# Substitutions in a minibinder against a Legionella HicB family protein

The target is a HicB family protein from Legionella, possibly a single domain of it.

Target sequence: MKKIYHGIAFECSALEDNGMYRGFCAFFFHNNQYSYVIKKSVSEIAETKEEAENQAVELAKNYIERGLF

Starting binder sequence: NPPIAYTITVPAEVDDDGEPNPPLDVVLRAVTPARPSRGSFSDTELRLRPKGPMSRSELRAIIAKELPILEREAREEAAAAAQQ

The predicted pose of the binder on its target:
Amino acid sequence: MKKIYHGIAFECSALEDNGMYRGFCAFFFHNNQYSYVIKKSVSEIAETKEEAENQAVELAKNYIERGLF
Amino acid sequence: NPPIAYTITVPAEVDDDGEPNPPLDVVLRAVTPARPSRGSFSDTELRLRPKGPMSRSELRAIIAKELPILEREAREEAAAAAQQ
């Protein structure tokens, strides 16, 4: 699912690992010469895919607000 | 300061016949060595896809620019976890 928050485009997903799920977030940037994606893994794991994705979305929004890019 | 684990993958620009490969990702990955904390990311991966040919010198410049930023992010997360 692709989202835009404060002008920054990102996408979140989750992958299963040993019956648990880890969230991921990808931030998308580009210019005329190259595109680049910053992908970040959530430090906590969750019991469901939906939980893991929601964690990633909330962390991505918080990260954008903190201005760590 | 805990060490940061990272990898760099740079694909070949040409195949064995000398023909240009399609644009391929350059991957930098850093793993935050600090303990995981609530509200944090543990790994950062940068994938760069050139829109045309890009020299090894240009790739090195991008890597030199981005790697210290990834290291700084890891240090800031560790400092936040320590609750200064």

All structures and binding changes described here come from computation, not from experiment.

## Mutant 1

Q: Would the binder's R38K mutant bind the target less well than the starting design?

A: No, it is predicted to bind about as well. Binder loop residue Arg38 only grazes target Glu44, while lysine rests against it. Keeping the positive charge may be why little changes. The starting design remains the parent, meaning the best design so far, from which the next mutant is made.

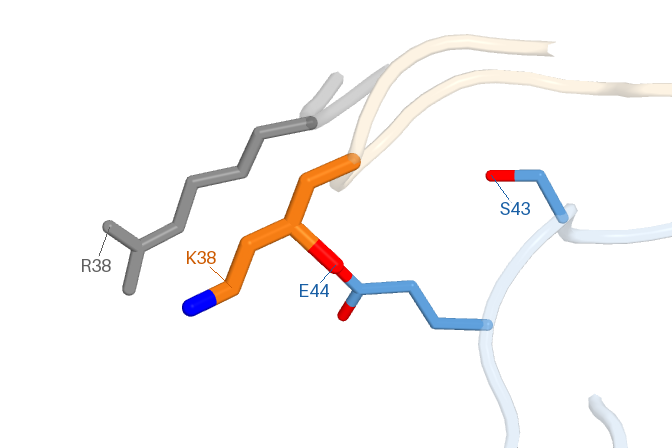
R38K beside target Ser43 and Glu44, with the old side chain gray, the new one orange and target residues blue. Only one of the repeated predictions is pictured each time, with dashes for its possible hydrogen bonds; only those that persist from model to model count as bonds in the text.

## Mutant 2

Q: How does E73K alter the interaction with the target?

A: The predicted interaction is about as strong, and the parent stays. In the binder's helix, Glu73 forms a salt bridge with target Lys40 and a hydrogen bond with target Tyr63. Lysine makes neither. Compensation may come from elsewhere: binder Glu77 switches from target Arg66 to Lys40, and binder Arg38 pairs with target Glu44.

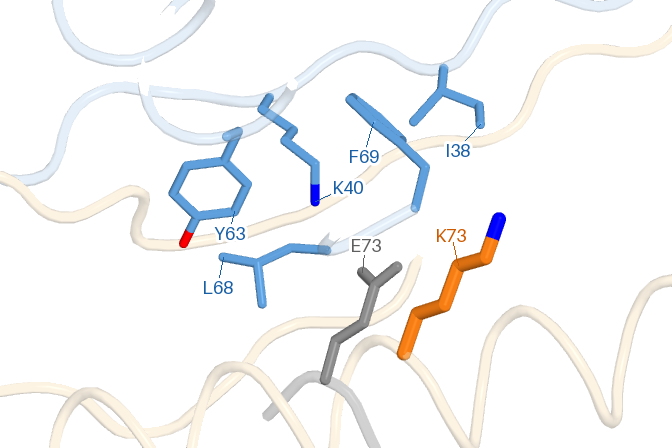
E73K with target Lys40, Tyr63, Leu68 and Phe69.

## Mutant 3

Q: Consider R47E. Does it raise, lower or preserve binding?

A: It lowers predicted binding and is dropped. Arg47, in the binder's third strand, pairs backbone to backbone with target Val37. The mutant has no reliable bound structure. Glutamate could make the same backbone bond, so that contact does not explain the loss.

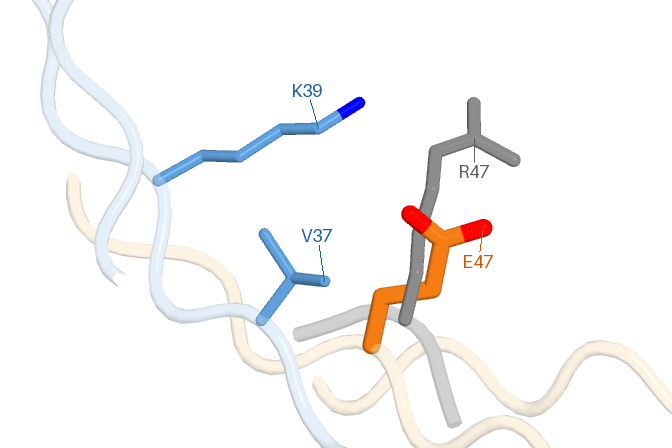
R47E with target Val37 and Lys39.

## Mutant 4

Q: Would F41R bind less well than the parent?

A: Yes, it is expected to bind less well, so the parent stays. Binder loop residue Phe41 lies against a target patch that includes Cys25, Val42, Leu59 and Tyr63. A charged arginine probably suits this largely nonpolar surface poorly, although the mutant's placement is uncertain.

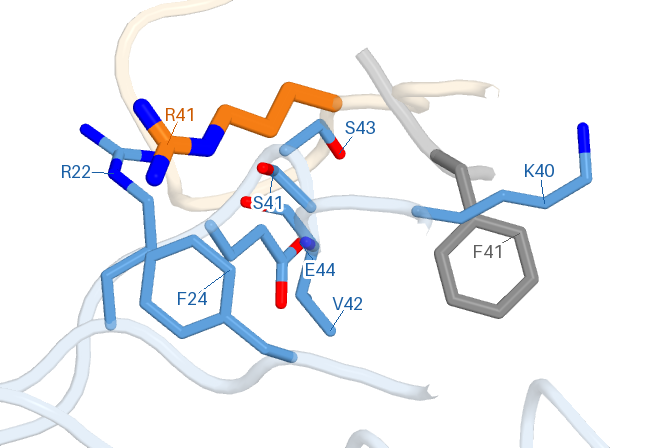
F41R laid onto the parent's pose, near target Phe24, Lys40 and Val42.

## Mutant 5

Q: What does F41N do to the interaction?

A: It diminishes the modelled interaction and is discarded. Asparagine is small and polar, and this mutant also lacks a dependable pose. Together, the two substitutions suggest that this parent relies on the nonpolar bulk of its Phe41.

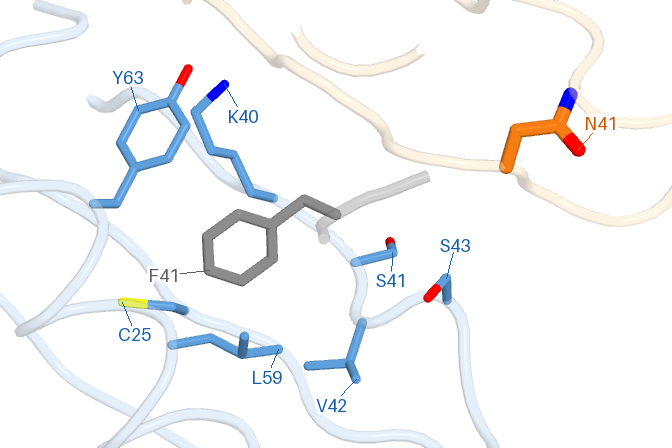
F41N laid onto the parent's pose, near target Cys25, Val42, Leu59 and Tyr63.

## Mutant 6

Q: Take S37R with R49A. Do they raise, lower or preserve binding?

A: They preserve predicted binding and are not carried forward. Binder loop position 37 loses its backbone hydrogen bond to target Ser43. In the binder's strand, Ala49 keeps the backbone pairing that arginine makes with target Ser35, suggesting that the long side chain is dispensable.

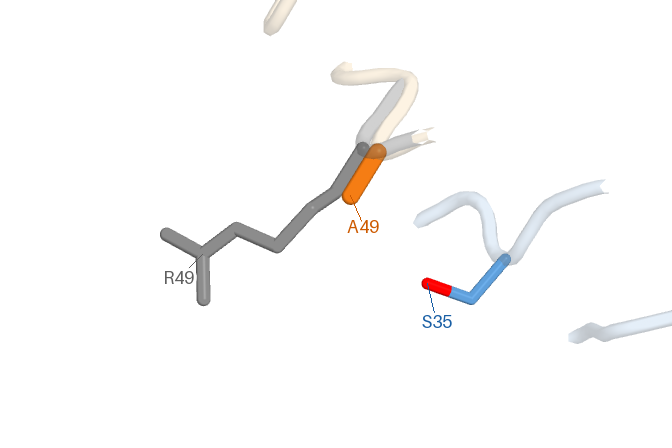
R49A with target Ser35.

## Mutant 7

Q: Would E73D bind less well than the parent?

A: Yes, computed binding is weaker, and the parent stays. Aspartate keeps the charge of binder Glu73 but is one carbon shorter, and no trustworthy pose emerges. Poorer reach toward target Lys40 and Tyr63 is at best a partial explanation, since E73K gives up both contacts at little cost.

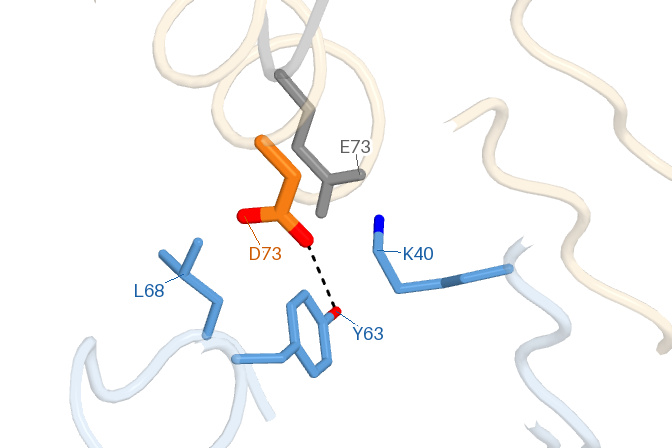
E73D with target Lys40, Tyr63 and Leu68.

## Mutant 8

Q: How do P36L and E45K together alter the interaction?

A: They weaken the predicted interaction and are dropped. In the parent, loop residue Pro36 touches target Ser43, and strand residue Glu45 pairs with the backbone of target Lys39. A new lysine might repel target Lys39, but the mutant's pose is uncertain and neither substitution is tested alone.

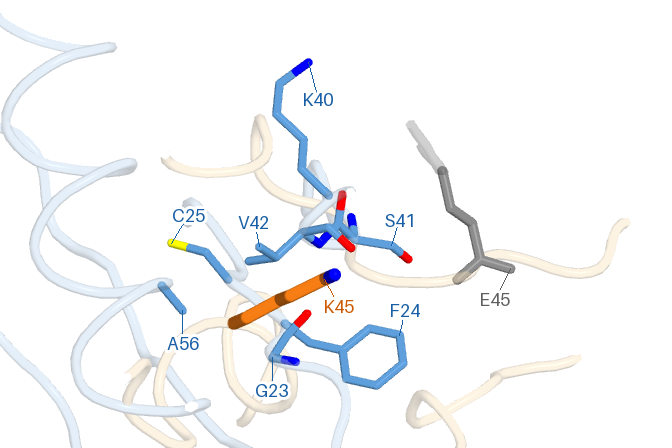
E45K laid onto the parent's pose, near target Phe24, Cys25, Lys40 and Val42.

## Mutant 9

Q: Consider E45Y. Does binding rise, fall or hold?

A: Predicted binding falls, so the parent stays. Tyrosine could keep the backbone bond to target Lys39, yet the mutant cannot be placed reliably. Binder position 45 may benefit from a negative charge near that lysine.

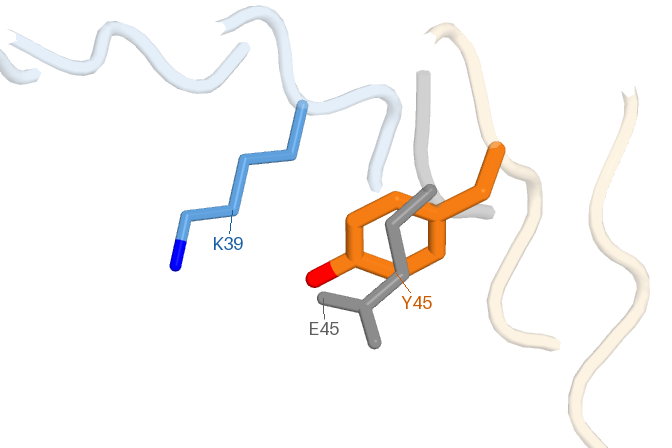
E45Y with target Lys39.

## Mutant 10

Q: Would R47E combined with E76M bind less well than the parent?

A: No, it is modelled to bind about as well, and the parent stays. Binder Glu47 keeps the backbone bond to target Val37 and adds a salt bridge with target Lys39. Binder helix position 76, previously without a steady contact, now meets target Leu68. Since R47E alone fares worse, methionine appears to offset its cost, perhaps through this nonpolar contact.

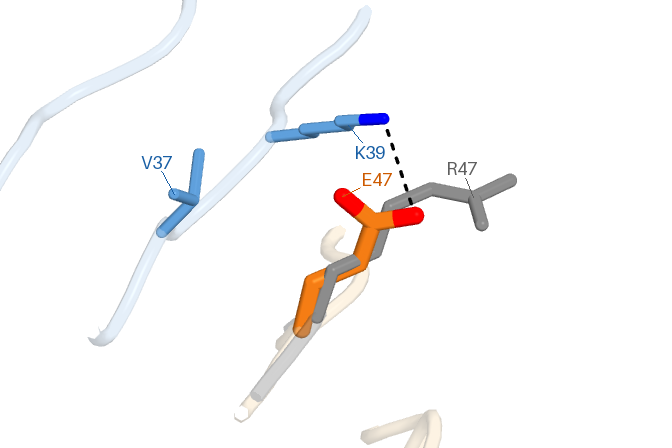
R47E in the double mutant, with target Val37 and Lys39.

## Mutant 11

Q: What do S40L and M54R do to the interaction?

A: They diminish the computed interaction and are discarded. In the binder's loops, Ser40 hydrogen-bonds with target Ser43, and Met54 leans on target Tyr34. Leucine removes a hydroxyl, while arginine puts charge at a nonpolar contact. Either could matter, and there is no reliable pose to inspect.

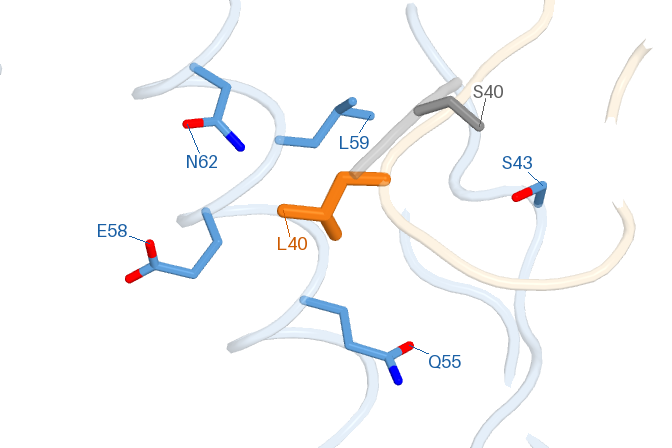
S40L with target Ser43, Gln55 and Leu59.

## Mutant 12

Q: Does P50F raise, lower or preserve binding?

A: It lowers predicted binding and is dropped. Pro50 ends the binder's third strand and only brushes target Gln33 and Tyr34, so its contacts explain little. The mutant's pose is unresolved. Proline's restricted backbone may help shape the strand's end.

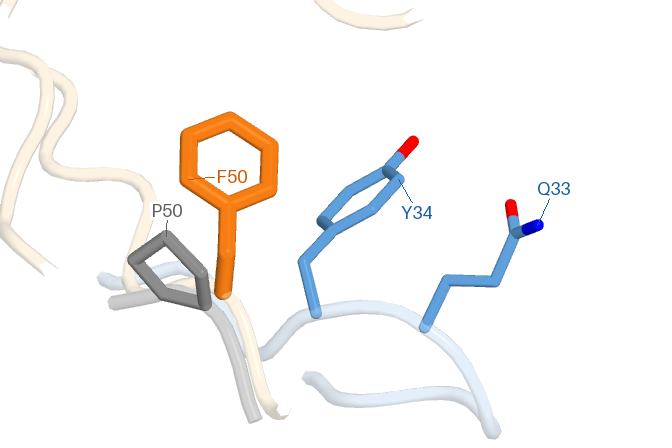
P50F with target Gln33 and Tyr34.

## Mutant 13

Q: Would E66F bind less well than the parent?

A: No, it is predicted to bind better and becomes the parent. Binder helix residue Glu66 has no lasting target contact, whereas phenylalanine settles against target Tyr34 and Tyr36. Covering these aromatic strand residues probably supplies the gain. Elsewhere, binder Glu73 gains contact with target Leu68 and binder Glu77 with target Lys40, while binder Ser37 and Ser40 lose backbone hydrogen bonds to target Ser43.

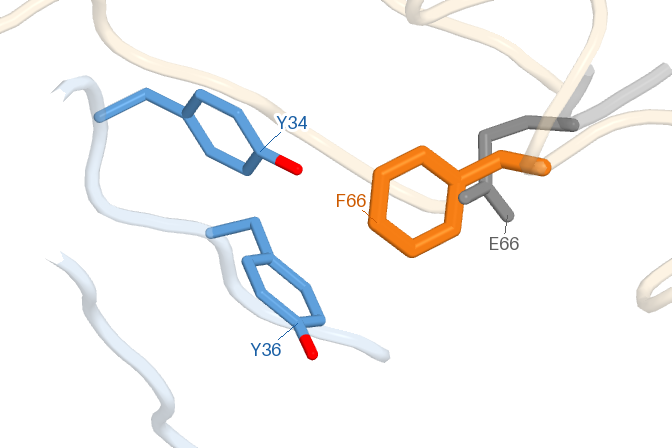
E66F with target Tyr34 and Tyr36.

## Mutant 14

Q: How do E73D and E76A together alter the interaction?

A: They enhance the predicted interaction, and both join E66F in the parent. Binder Asp73 retains the salt bridge with target Lys40 and the packing against target Tyr63 and Leu68. Binder Ala76 gives up a salt bridge and a hydrogen bond with target Arg66. These contacts do not explain the gain. E73D alone fares worse in the earlier parent, so its effect may depend on its surroundings, and neither substitution can take sole credit.

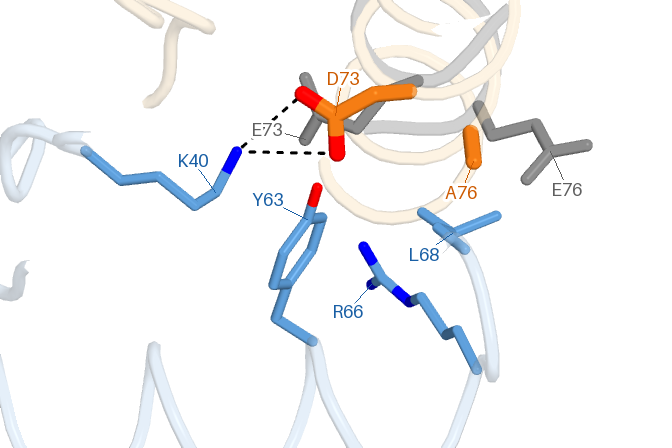
E73D and E76A with target Lys40, Tyr63, Arg66 and Leu68.

## Mutant 15

Q: Consider D43E with E45F. Do they raise, lower or preserve binding?

A: They lower predicted binding sharply, and the parent stays. Both binder strand positions keep their backbone bonds. Binder Glu43 loses aspartate's packing against target Ser41, binder Phe45 lies against target Lys39, and binder Phe41 loses touch with target Ser43. Removing the charge at binder position 45 may again be costly, but D43E could contribute too.

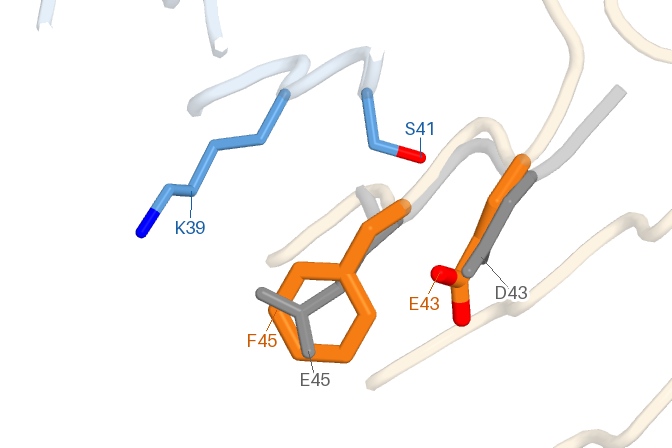
D43E and E45F with target Lys39 and Ser41.

## Mutant 16

Q: Would P50L bind less well than the parent?

A: Yes, it is expected to bind far less well and is discarded. Like phenylalanine, leucine here yields no dependable pose. Binder Pro50 hardly touches target Gln33 and Tyr34, so both results point toward a role in backbone shape or a lack of room for larger side chains.

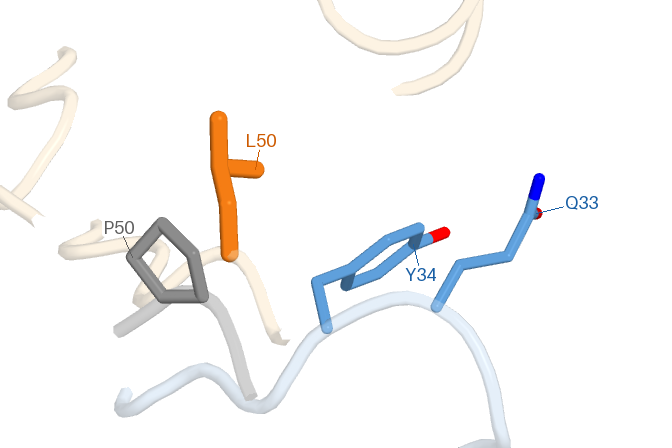
P50L with target Gln33 and Tyr34.

## Mutant 17

Q: What does L46M do to the interaction?

A: It strengthens the modelled interaction and is carried into the parent. Like leucine, Met46 in the binder's strand sits against target Tyr36 and Ile38. New packing appears between binder Thr44 and target Lys40, and between binder Ile69 and target Leu68. The flexible, unbranched methionine may let the surfaces fit more closely.

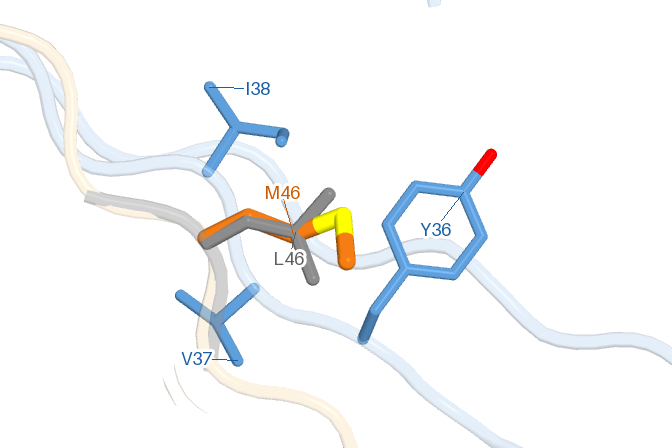
L46M with target Tyr36, Val37 and Ile38.

## Mutant 18

Q: Take L28F. Does binding rise, fall or hold?

A: Predicted binding falls steeply, so the parent stays. Position 28, in the binder's second strand, makes no steady target contact with either side chain. Binder Asp73 gains a hydrogen bond to target Tyr63, but binder Asp43, Thr44 and Ile69 all lose packing contacts. The larger ring may disturb the binder's own fold and shift the interface indirectly.

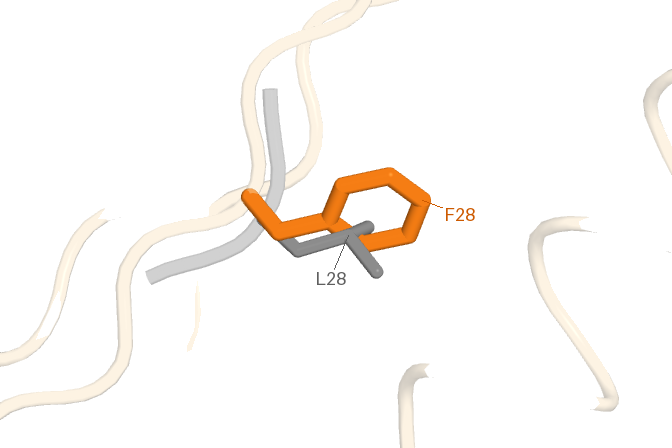
L28F, with no target residue close enough to be drawn.

## Mutant 19

Q: Would I69L bind less well than the parent?

A: No, computed binding is about the same, and the parent keeps Ile69. Both side chains reach from the binder's helix to target Leu68, and their similar size and nonpolar character probably make them interchangeable.

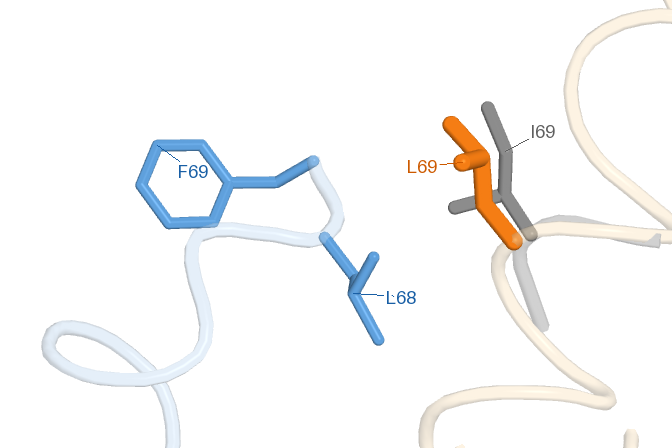
I69L with target Leu68 and Phe69.

## What this target wants from a binder

The best design is mutant 17, which carries L46M, E66F, E73D and E76A. It is predicted to bind far better than the starting design, and its interface is modelled with confidence.

Final binder sequence: NPPIAYTITVPAEVDDDGEPNPPLDVVLRAVTPARPSRGSFSDTEMRLRPKGPMSRSELRAIIAKFLPILERDARAEAAAAAQQ

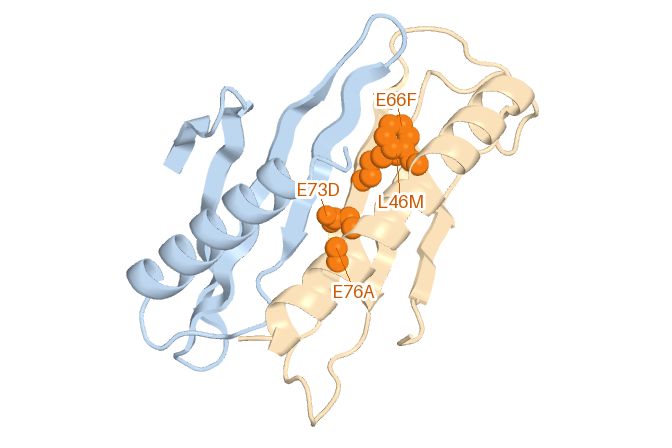
The final complex, with the target pale blue, the binder pale orange and side chains that differ from the start as orange spheres.

The predictions favor a binder strand that pairs with the target's strand. Binder Asp43, Glu45, Arg47, Arg49 and the following loop's Lys51 bond through their backbones to target Ser41, Lys39, Val37, Ser35 and Gln33, respectively. Alongside, nonpolar binder residues Met46, Leu48, Ile62 and Phe66 cover target Tyr34, Tyr36 and Ile38. Single substitutions support phenylalanine at binder position 66 and methionine at 46.

Farther along the binder's helix, the favored design places acidic Asp73 and Glu77 against target Lys40 and Arg66. Either isoleucine or leucine at binder position 69 suits target Leu68.

The predictions argue against replacing binder Pro50 or Leu28 with bulkier residues, although neither has much direct target contact, and against exchanging binder Glu45 for an aromatic or positive residue. Polar replacements for binder Phe41 are also disfavored in the starting design, though that residue is not among the final model's main contacts.